Minibinder mutations against bacterioferritin from Candidatus Deferrimicrobium sp.

Target sequence: MKGNEKLLGTLNSLLSDELTAISQYMVHSEMCANWGYEKLHKDFEKRAVDEMKHAGKLIGRILFLEGTPIVNKLGRMSIGADASKQLAGDHALEMGAIQAYNQAIKLAGEVNDFATREMLEHILQEEDAHIDRIEALQDQIGHMTLPLFLTIQVG

Starting binder sequence: DDDKKSLNAQSKLYRAWLRFKRGEISRDEARRIIDEVDRMADDLGIRKAYVLRGHVEAIRSEVNQ

Predicted starting complex, target first:
């Protein structure tokens, strides 16, 4: 099925954002594993896996609409030197994702592609859950300090 | 199973990149691991292969600088 050209461009922009998020979350996950913070390692890893699934859905939709997935255009990673900075950088990525998905959802509706809109709405719900989890961890750090927070992240 | 293979490949890629950035492995050793990860895409479905190869290309470019 031939898709709307503007929507295909937007889907590829979202795909670029997802690939960037995968790389950043994987790096943060591996850094935490190296430090022995097994719970943070798993938390970042799960979020990275979620973004891999989002990228797969975007690729599948782009292909169905007879577009070409652009997978070699990643944005710049923002790698935090400690867990607090890692969570702050990841929070910024998720906030940007929520904005971009809301704009894409509006566009999908405008071009009468409601199947794409439904898919994007499901992904947006998962991004809301990511923000909620990141903010909960940031709150814990604010309440107990980073060193105490890290004591409960050891596996 | 395909999700687990994809995660394993991504983890291997970024562990190699981090070790390279920290000076723990050579550029040639990082390239060899990156090439191995690239071949792992052959065992994935088309969507996951697209994702992995995109990351492989980006990391290979960074290591080659």
């Amino acid at each position: 099925m031939k898709g709307n050209e503007k929507l295909l461009g937007t889907l590829n922009s979202l795909l670029s954002d997802e690939l960037t998020a995968i790389s950043q979350y994987m790096v943060h996950s591996e850094m935490c594993a190296n430090w022995g913070y097994e719970k943070l390692h798993k938390d970042f890893e799960k979020r990275a896996v979620d973004e891999m699934k989002h990228a797969g859905k975007l690729i599948g939709r782009i292909l169905f609409l007879e577009g070409t997935p652009i997978v070699n255009k990643l944005g710049r990673m923002s790698i935090g030197a400690d867990a607090s900075k890692q969570l702050a950088g990841d929070h910024a990525l998720e906030m940007g994702a929520i904005q971009a998905y809301n704009q894409a959802i509006k566009l999908a509706g405008e071009v009468n592609d409601f199947a794409t809109r439904e898919m994007l709405e499901h992904i947006l719900q998962e991004e809301d859950a990511h923000i909620d989890r990141i903010e909960a961890l940031q709150d814990q750090i604010g309440h107990m300090t980073l060193p105490l927070f890290l004591t409960i992240q050891v596996g | 199973d395909d999700d687990k293979k994809s995660l394993n490949a991504q983890s291997k890629l970024y562990r190699a990149w981090l070790r390279f950035k920290r000076g723990e492995i050579s550029r040639d050793e990082a390239r060899r691991i990156i090439d191995e990860v690239d071949r792992m895409a052959d065992d994935l479905g088309i969507r996951k292969a697209y994702v992995l190869r995109g990351h492989v290309e980006a990391i290979r470019s960074e290591v080659n600088q």

The site on this iron-storage protein is largely helical. It includes target residues L19, I22, S23, M26, V27, E30 and M31, a second stretch from E45 to L63, and loop residues from P69 to M77. The 65-residue binder meets it with helices 1 and 3. All structures and binding outcomes here are computed predictions, not measurements. Each mutant is compared with the parent sequence, the best design up to that point.

L18N alters a helix 1 leucine that rests against target V27, E30 and M31. Predicted binding is greatly reduced. The asparagine hydrogen bonds to the V27 backbone but loses the packing, and the hydrogen bond from binder S11 to target E30 also disappears. A small polar group is probably a poor substitute for nonpolar contact here.

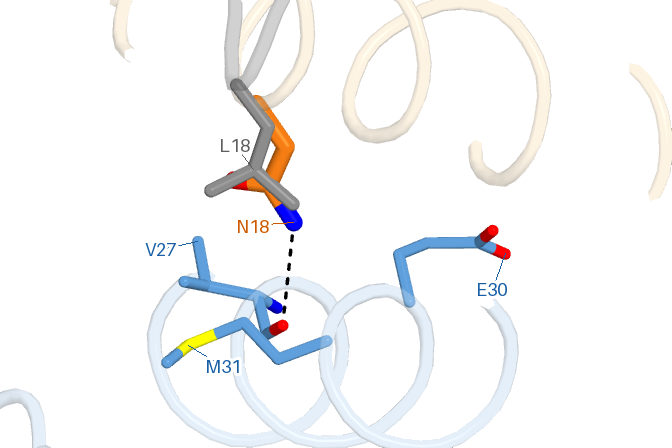
L18N beside target V27, E30 and M31, with the old side chain gray, the new one orange and target residues blue. These views use one predicted model apiece and draw its polar contacts as dashes; the discussion ignores those that don't recur across predictions.

L7N+L18N+V51L+G54L combines that mutation with changes to L7, which contacts target M26, E45 and V49, to V51, which contacts L19, and to G54, which grazes V71 and L74. This is a much poorer predicted binder. It has no reliable docked position to interpret, though L18N is already costly alone.

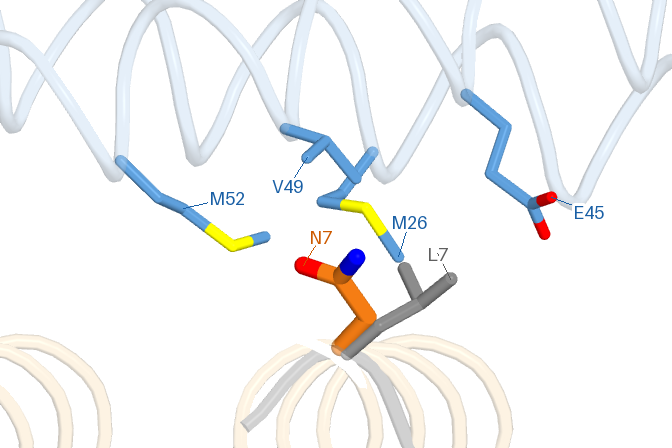
L7N, overlaid on the parent's pose, with target M26, E45, V49 and M52.

In S11T+Y50R+H55L+V56A, the old S11 hydrogen bonds to target E30, Y50 lies against I59 and V71, and H55 touches L19 and I22 while hydrogen bonding to the L19 backbone. Binder V56 has no lasting contact. The calculation strongly disfavors the mutant. Both hydrogen bonds vanish, and R50 retains only I59. Leucine preserves the packing at 55 but has no polar group to offer the backbone, one of several possible causes.

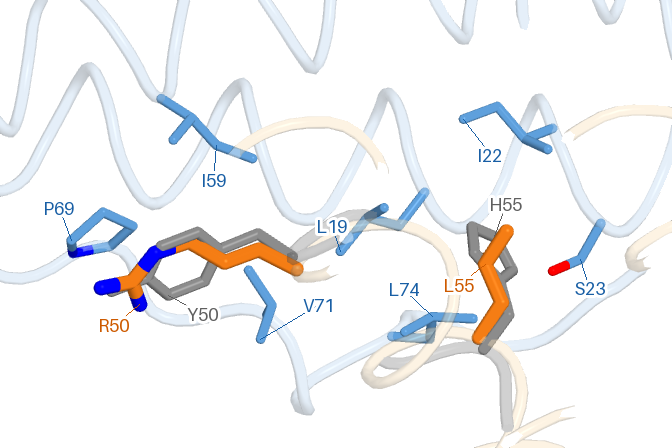
H55L and Y50R with target residues including L19, I22, I59 and V71.

S11P+Y14K+R15H+Y50R changes S11 and Y50 along with Y14, which covers target S23, M26 and V27, and R15, which forms a salt bridge with E30. The mutant underperforms badly in silico, and its placement on the target is uncertain. Proline may disrupt helix 1, and both partners of E30 are replaced, but the effects cannot be separated.

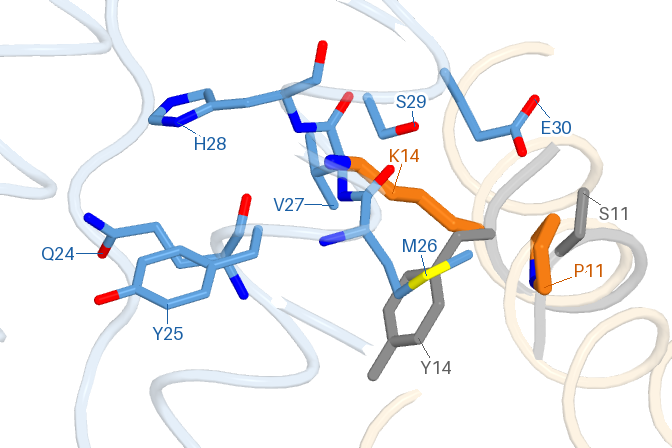
Y14K and S11P, overlaid on the parent's pose, near target M26, V27 and E30.

S11K+L18F+R47Q+A58S replaces S11 and L18, both in contact with target E30, as well as R47, which lies over G56 and G60, and A58, which touches L74. The predicted effect is negative. K11 trades E30 for a salt bridge with target E45, but approaches the like-charged K42. F18 shifts to M31 and N34, Q47 adds I59, and S58 only brushes L74. Binder L7 and Q10 both lose M26, so weaker helix 1 packing may outweigh the gains.

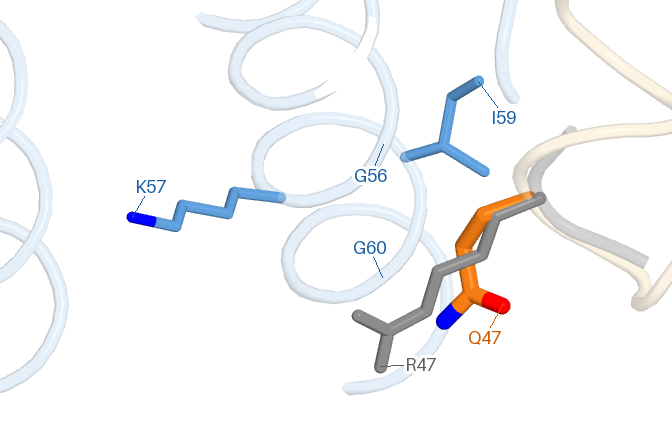
R47Q with target G56, K57, I59 and G60.

Q10F+S11Q+Y14M+Y50F substitutes Q10, which sits against target M26 and M52, together with the E30 partner S11 and the tyrosines over M26 and I59. Predicted binding falls steeply. F10 contacts I22 and M52, M14 keeps only S23 and V27, and F50 loses V71. Q11 touches M26 but hydrogen bonds to E45 instead of E30. The rearrangement around M26 and E30 is a plausible cause.

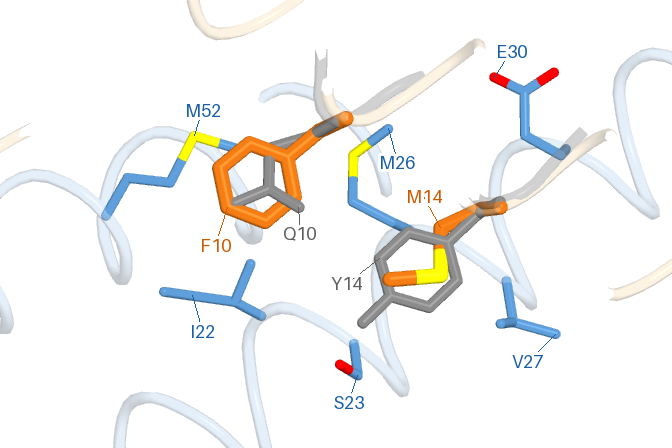
Y14M and Q10F with target residues including I22, M26, V27 and M52.

L7F+W17Y+L18F+Y50W swaps the leucines on target M26 and M31, Y50 on I59 and V71, and W17, which spans V27 and M77. The result is a far poorer predicted binder. Although W50 adds P69, F7 loses M26, Y17 loses M77, and F18 leaves V27 and E30 for N34. These rings may fit the surface less closely than the original side chains.

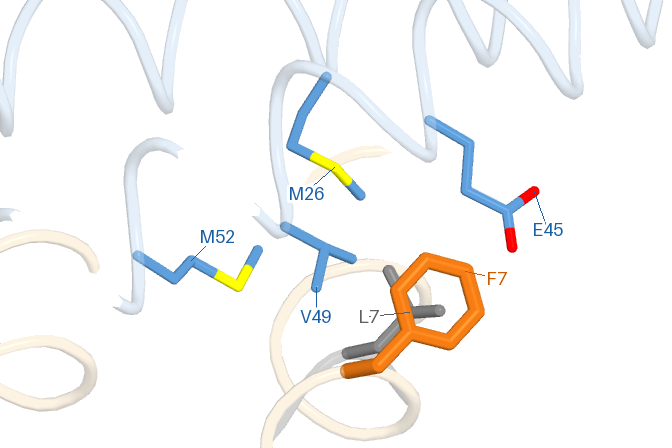
L7F with target M26, E45, V49 and M52.

V51I adds one carbon to the helix 3 valine touching target L19. Predicted binding is essentially unchanged, and the mutation is not kept. Isoleucine also reaches target A55 and I59, so there seems to be room here, but the extra contact brings no clear benefit.

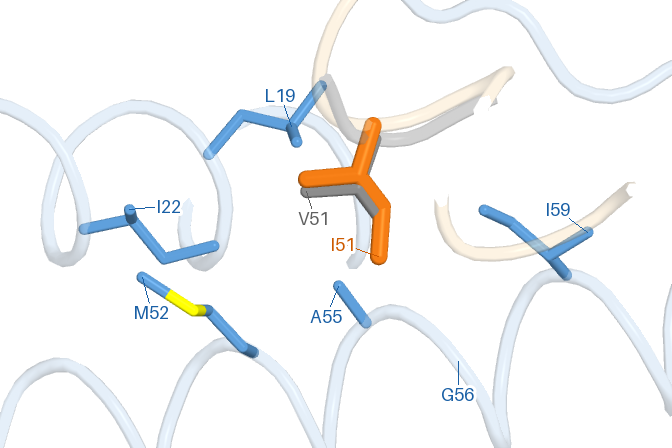
V51I with target residues including L19, A55 and I59.

L7M+W17S+R22N+V51I pairs that mutation with changes to L7 (on target M26, E45 and V49), W17 (on V27 and M77) and binder R22, which skims target N34. The predicted effect is strongly negative. M7 loses M26, while S17 and N22 make no persistent contact. Since V51I is neutral alone, the lost helix 1 packing is the likelier cause.

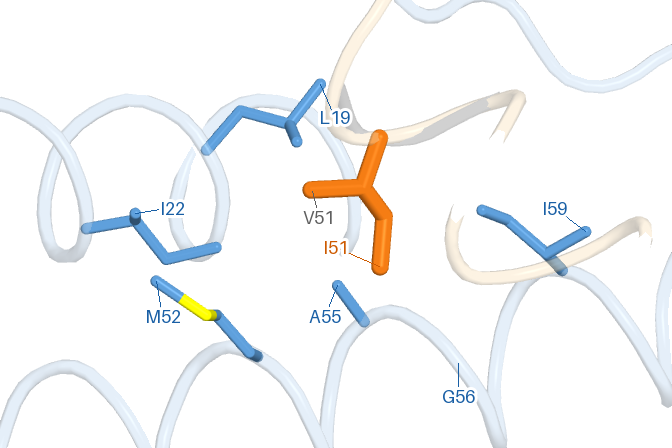
V51I in the combined mutant, with target residues including L19, M52, A55 and I59.

H55F replaces the histidine that touches target I22 and hydrogen bonds to the L19 backbone. The calculation disfavors it heavily and finds no dependable binding arrangement. Phenylalanine keeps a flat ring but is larger and lacks the ring nitrogens, suggesting that the hydrogen bond, the compact fit or both matter.

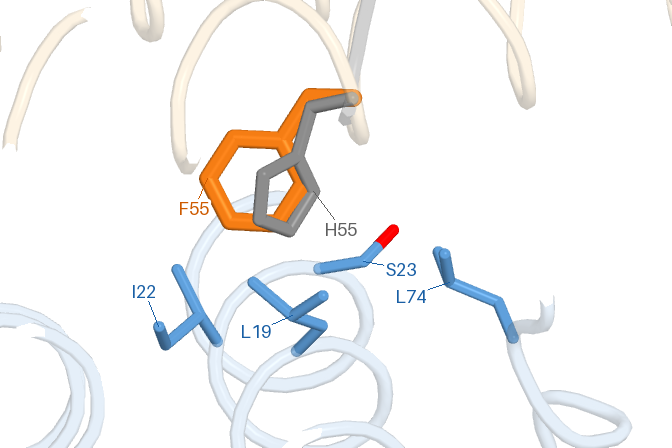
H55F with target L19, I22, S23 and L74.

A58Y enlarges the alanine next to target L74. Predicted binding stays about level, and the parent sequence stands. The tyrosine extends to M77, but binder Q10 loses M26 and S11 loses its hydrogen bond to E30, so gains and losses may cancel.

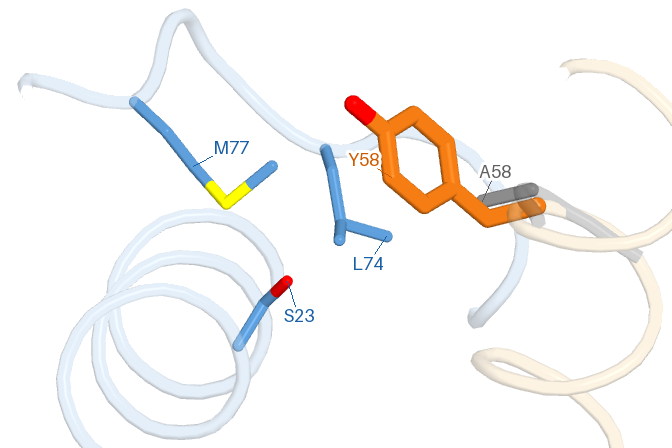
A58Y with target S23, L74 and M77.

Q10H changes the glutamine lying against target M26 and M52. Predicted binding is improved, and this mutant becomes the parent sequence. Histidine touches the same two methionines, and its rigid ring may sit against them better than a flexible amide. Binder Y14 gains a hydrogen bond to target S23 and Y50 reaches P69, but both contacts also occur in poorer mutants, so they do not explain the gain by themselves.

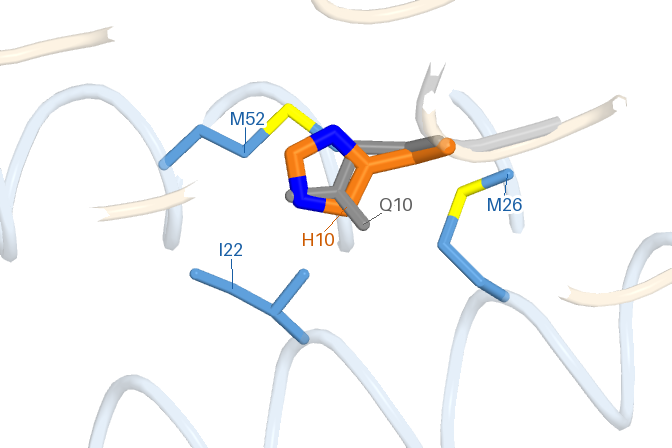
Q10H with target I22, M26 and M52.

L7V+R15Y+W17L+H55W alters L7 on target M26, the R15 salt bridge to E30, W17 on V27 and M77, and H55, which in this parent hydrogen bonds to S23 as well as the L19 backbone. The mutant underperforms by a wide margin in silico, without settling convincingly on the target. Bulk at 55 may contribute, as suspected for H55F, but no mutation is isolated.

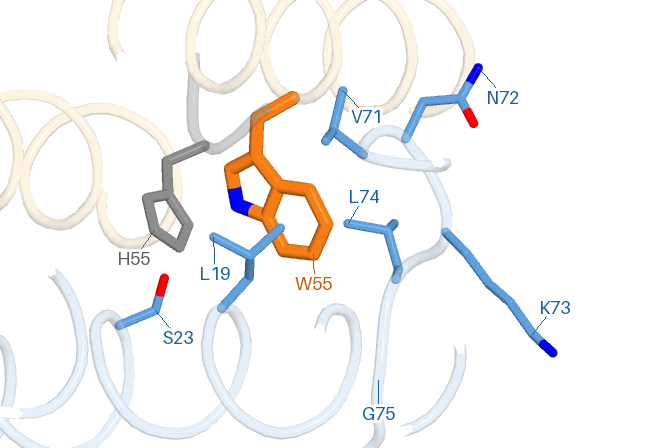
H55W with target residues including L19, S23, V71 and L74.

L7A shortens the leucine that spans target M26, E45 and V49. Predicted binding is reduced. Alanine makes only glancing contact with M26, V49 and M52, and a new salt bridge from binder D3 to target K53 does not compensate. The leucine probably fills space that a methyl group leaves empty.

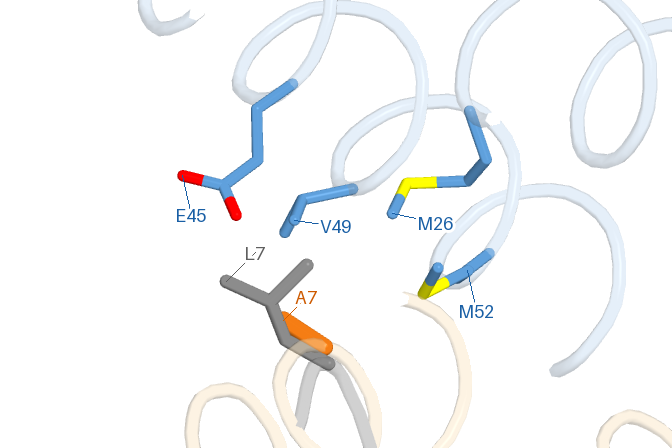
L7A with target M26, E45, V49 and M52.

R19Q removes a charge from binder helix 1, at a residue with no sustained target contact. The predicted effect is negligible, and the mutation is dropped. Glutamine also stays clear of the target, consistent with a position outside the interface.

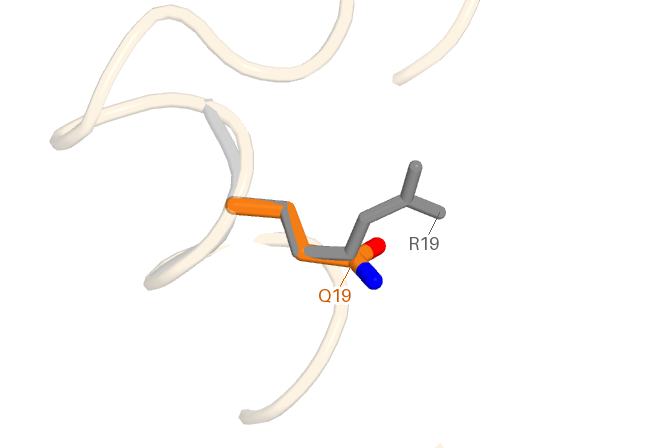
R19Q, with no target residue near enough to draw.

L7H puts a polar ring in place of the leucine on target M26, E45 and V49. It is a much poorer predicted binder. Histidine hydrogen bonds to E45 and still touches V49, but loses M26. A polar contact apparently cannot replace the leucine's fit, and since alanine costs less, an ill-suited side chain may be worse than a small one.

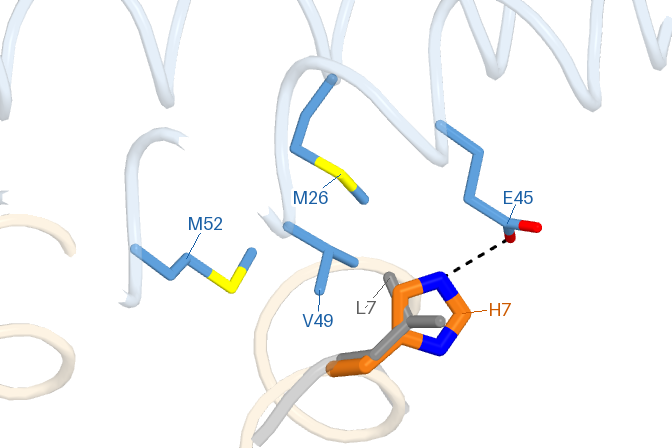
L7H with target M26, E45, V49 and M52.

D3A+R31L+R47E+K48Q changes D3, which grazes target K53, R47, which lies over G56 and G60, and binder R31 and K48, neither of which holds a target contact. The mutant outperforms the parent sequence in silico and replaces it. A3 rests against K53, E47 adds I59, and Q48 touches M52 and hydrogen bonds to its backbone, while L31 stays off the interface. Binder I46 and V51 also gain target L63 and A55, though L18 loses V27 and E57 loses N72. Closer seating of helix 3 may be responsible, but no single mutation can be credited.

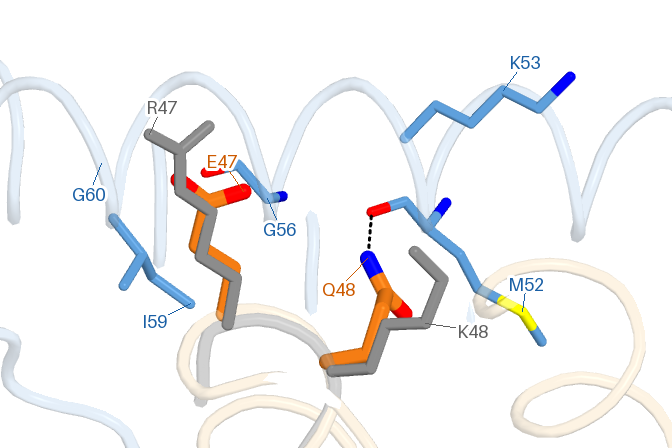
R47E and K48Q with target M52, K53, G56, I59 and G60.

The best design is D3A+Q10H+R31L+R47E+K48Q. Its predicted binding is greatly improved over the start, and its interface is modelled with confidence.

Final binder sequence: DDAKKSLNAHSKLYRAWLRFKRGEISRDEALRIIDEVDRMADDLGIEQAYVLRGHVEAIRSEVNQ

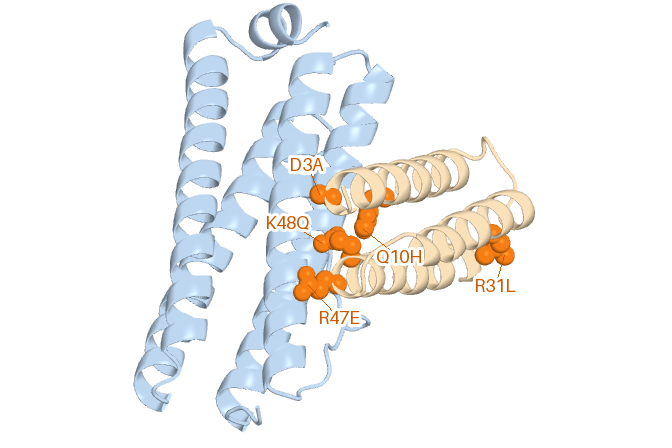
The final complex, with the target pale blue, the binder pale orange and side chains that differ from the start as orange spheres.

Against this target, the predictions favor close nonpolar packing supported by a few well-placed polar groups. On binder helix 1, they favor leucine at 7 against target M26 and V49, histidine at 10 against M26 and M52, and leucine at 18 against E30 and M31. Y14 and W17 cover target V27, while S11 and R15 give E30 a hydrogen bond and a salt bridge, although these four are changed only in combinations.

On helix 3, the predictions favor histidine at 55, hydrogen bonding to the target's L19 backbone and S23. Y50 supplies a ring for target I59, P69 and V71, and E47 and Q48 are favored as part of a set with A3 and L31. Binder positions 19, 51 and 58 tolerate the substitutions tried without clear gain. The changes to avoid are shrinking L7, trading L7 or L18 for a polar residue even when it forms a hydrogen bond, and replacing H55 with a larger aromatic.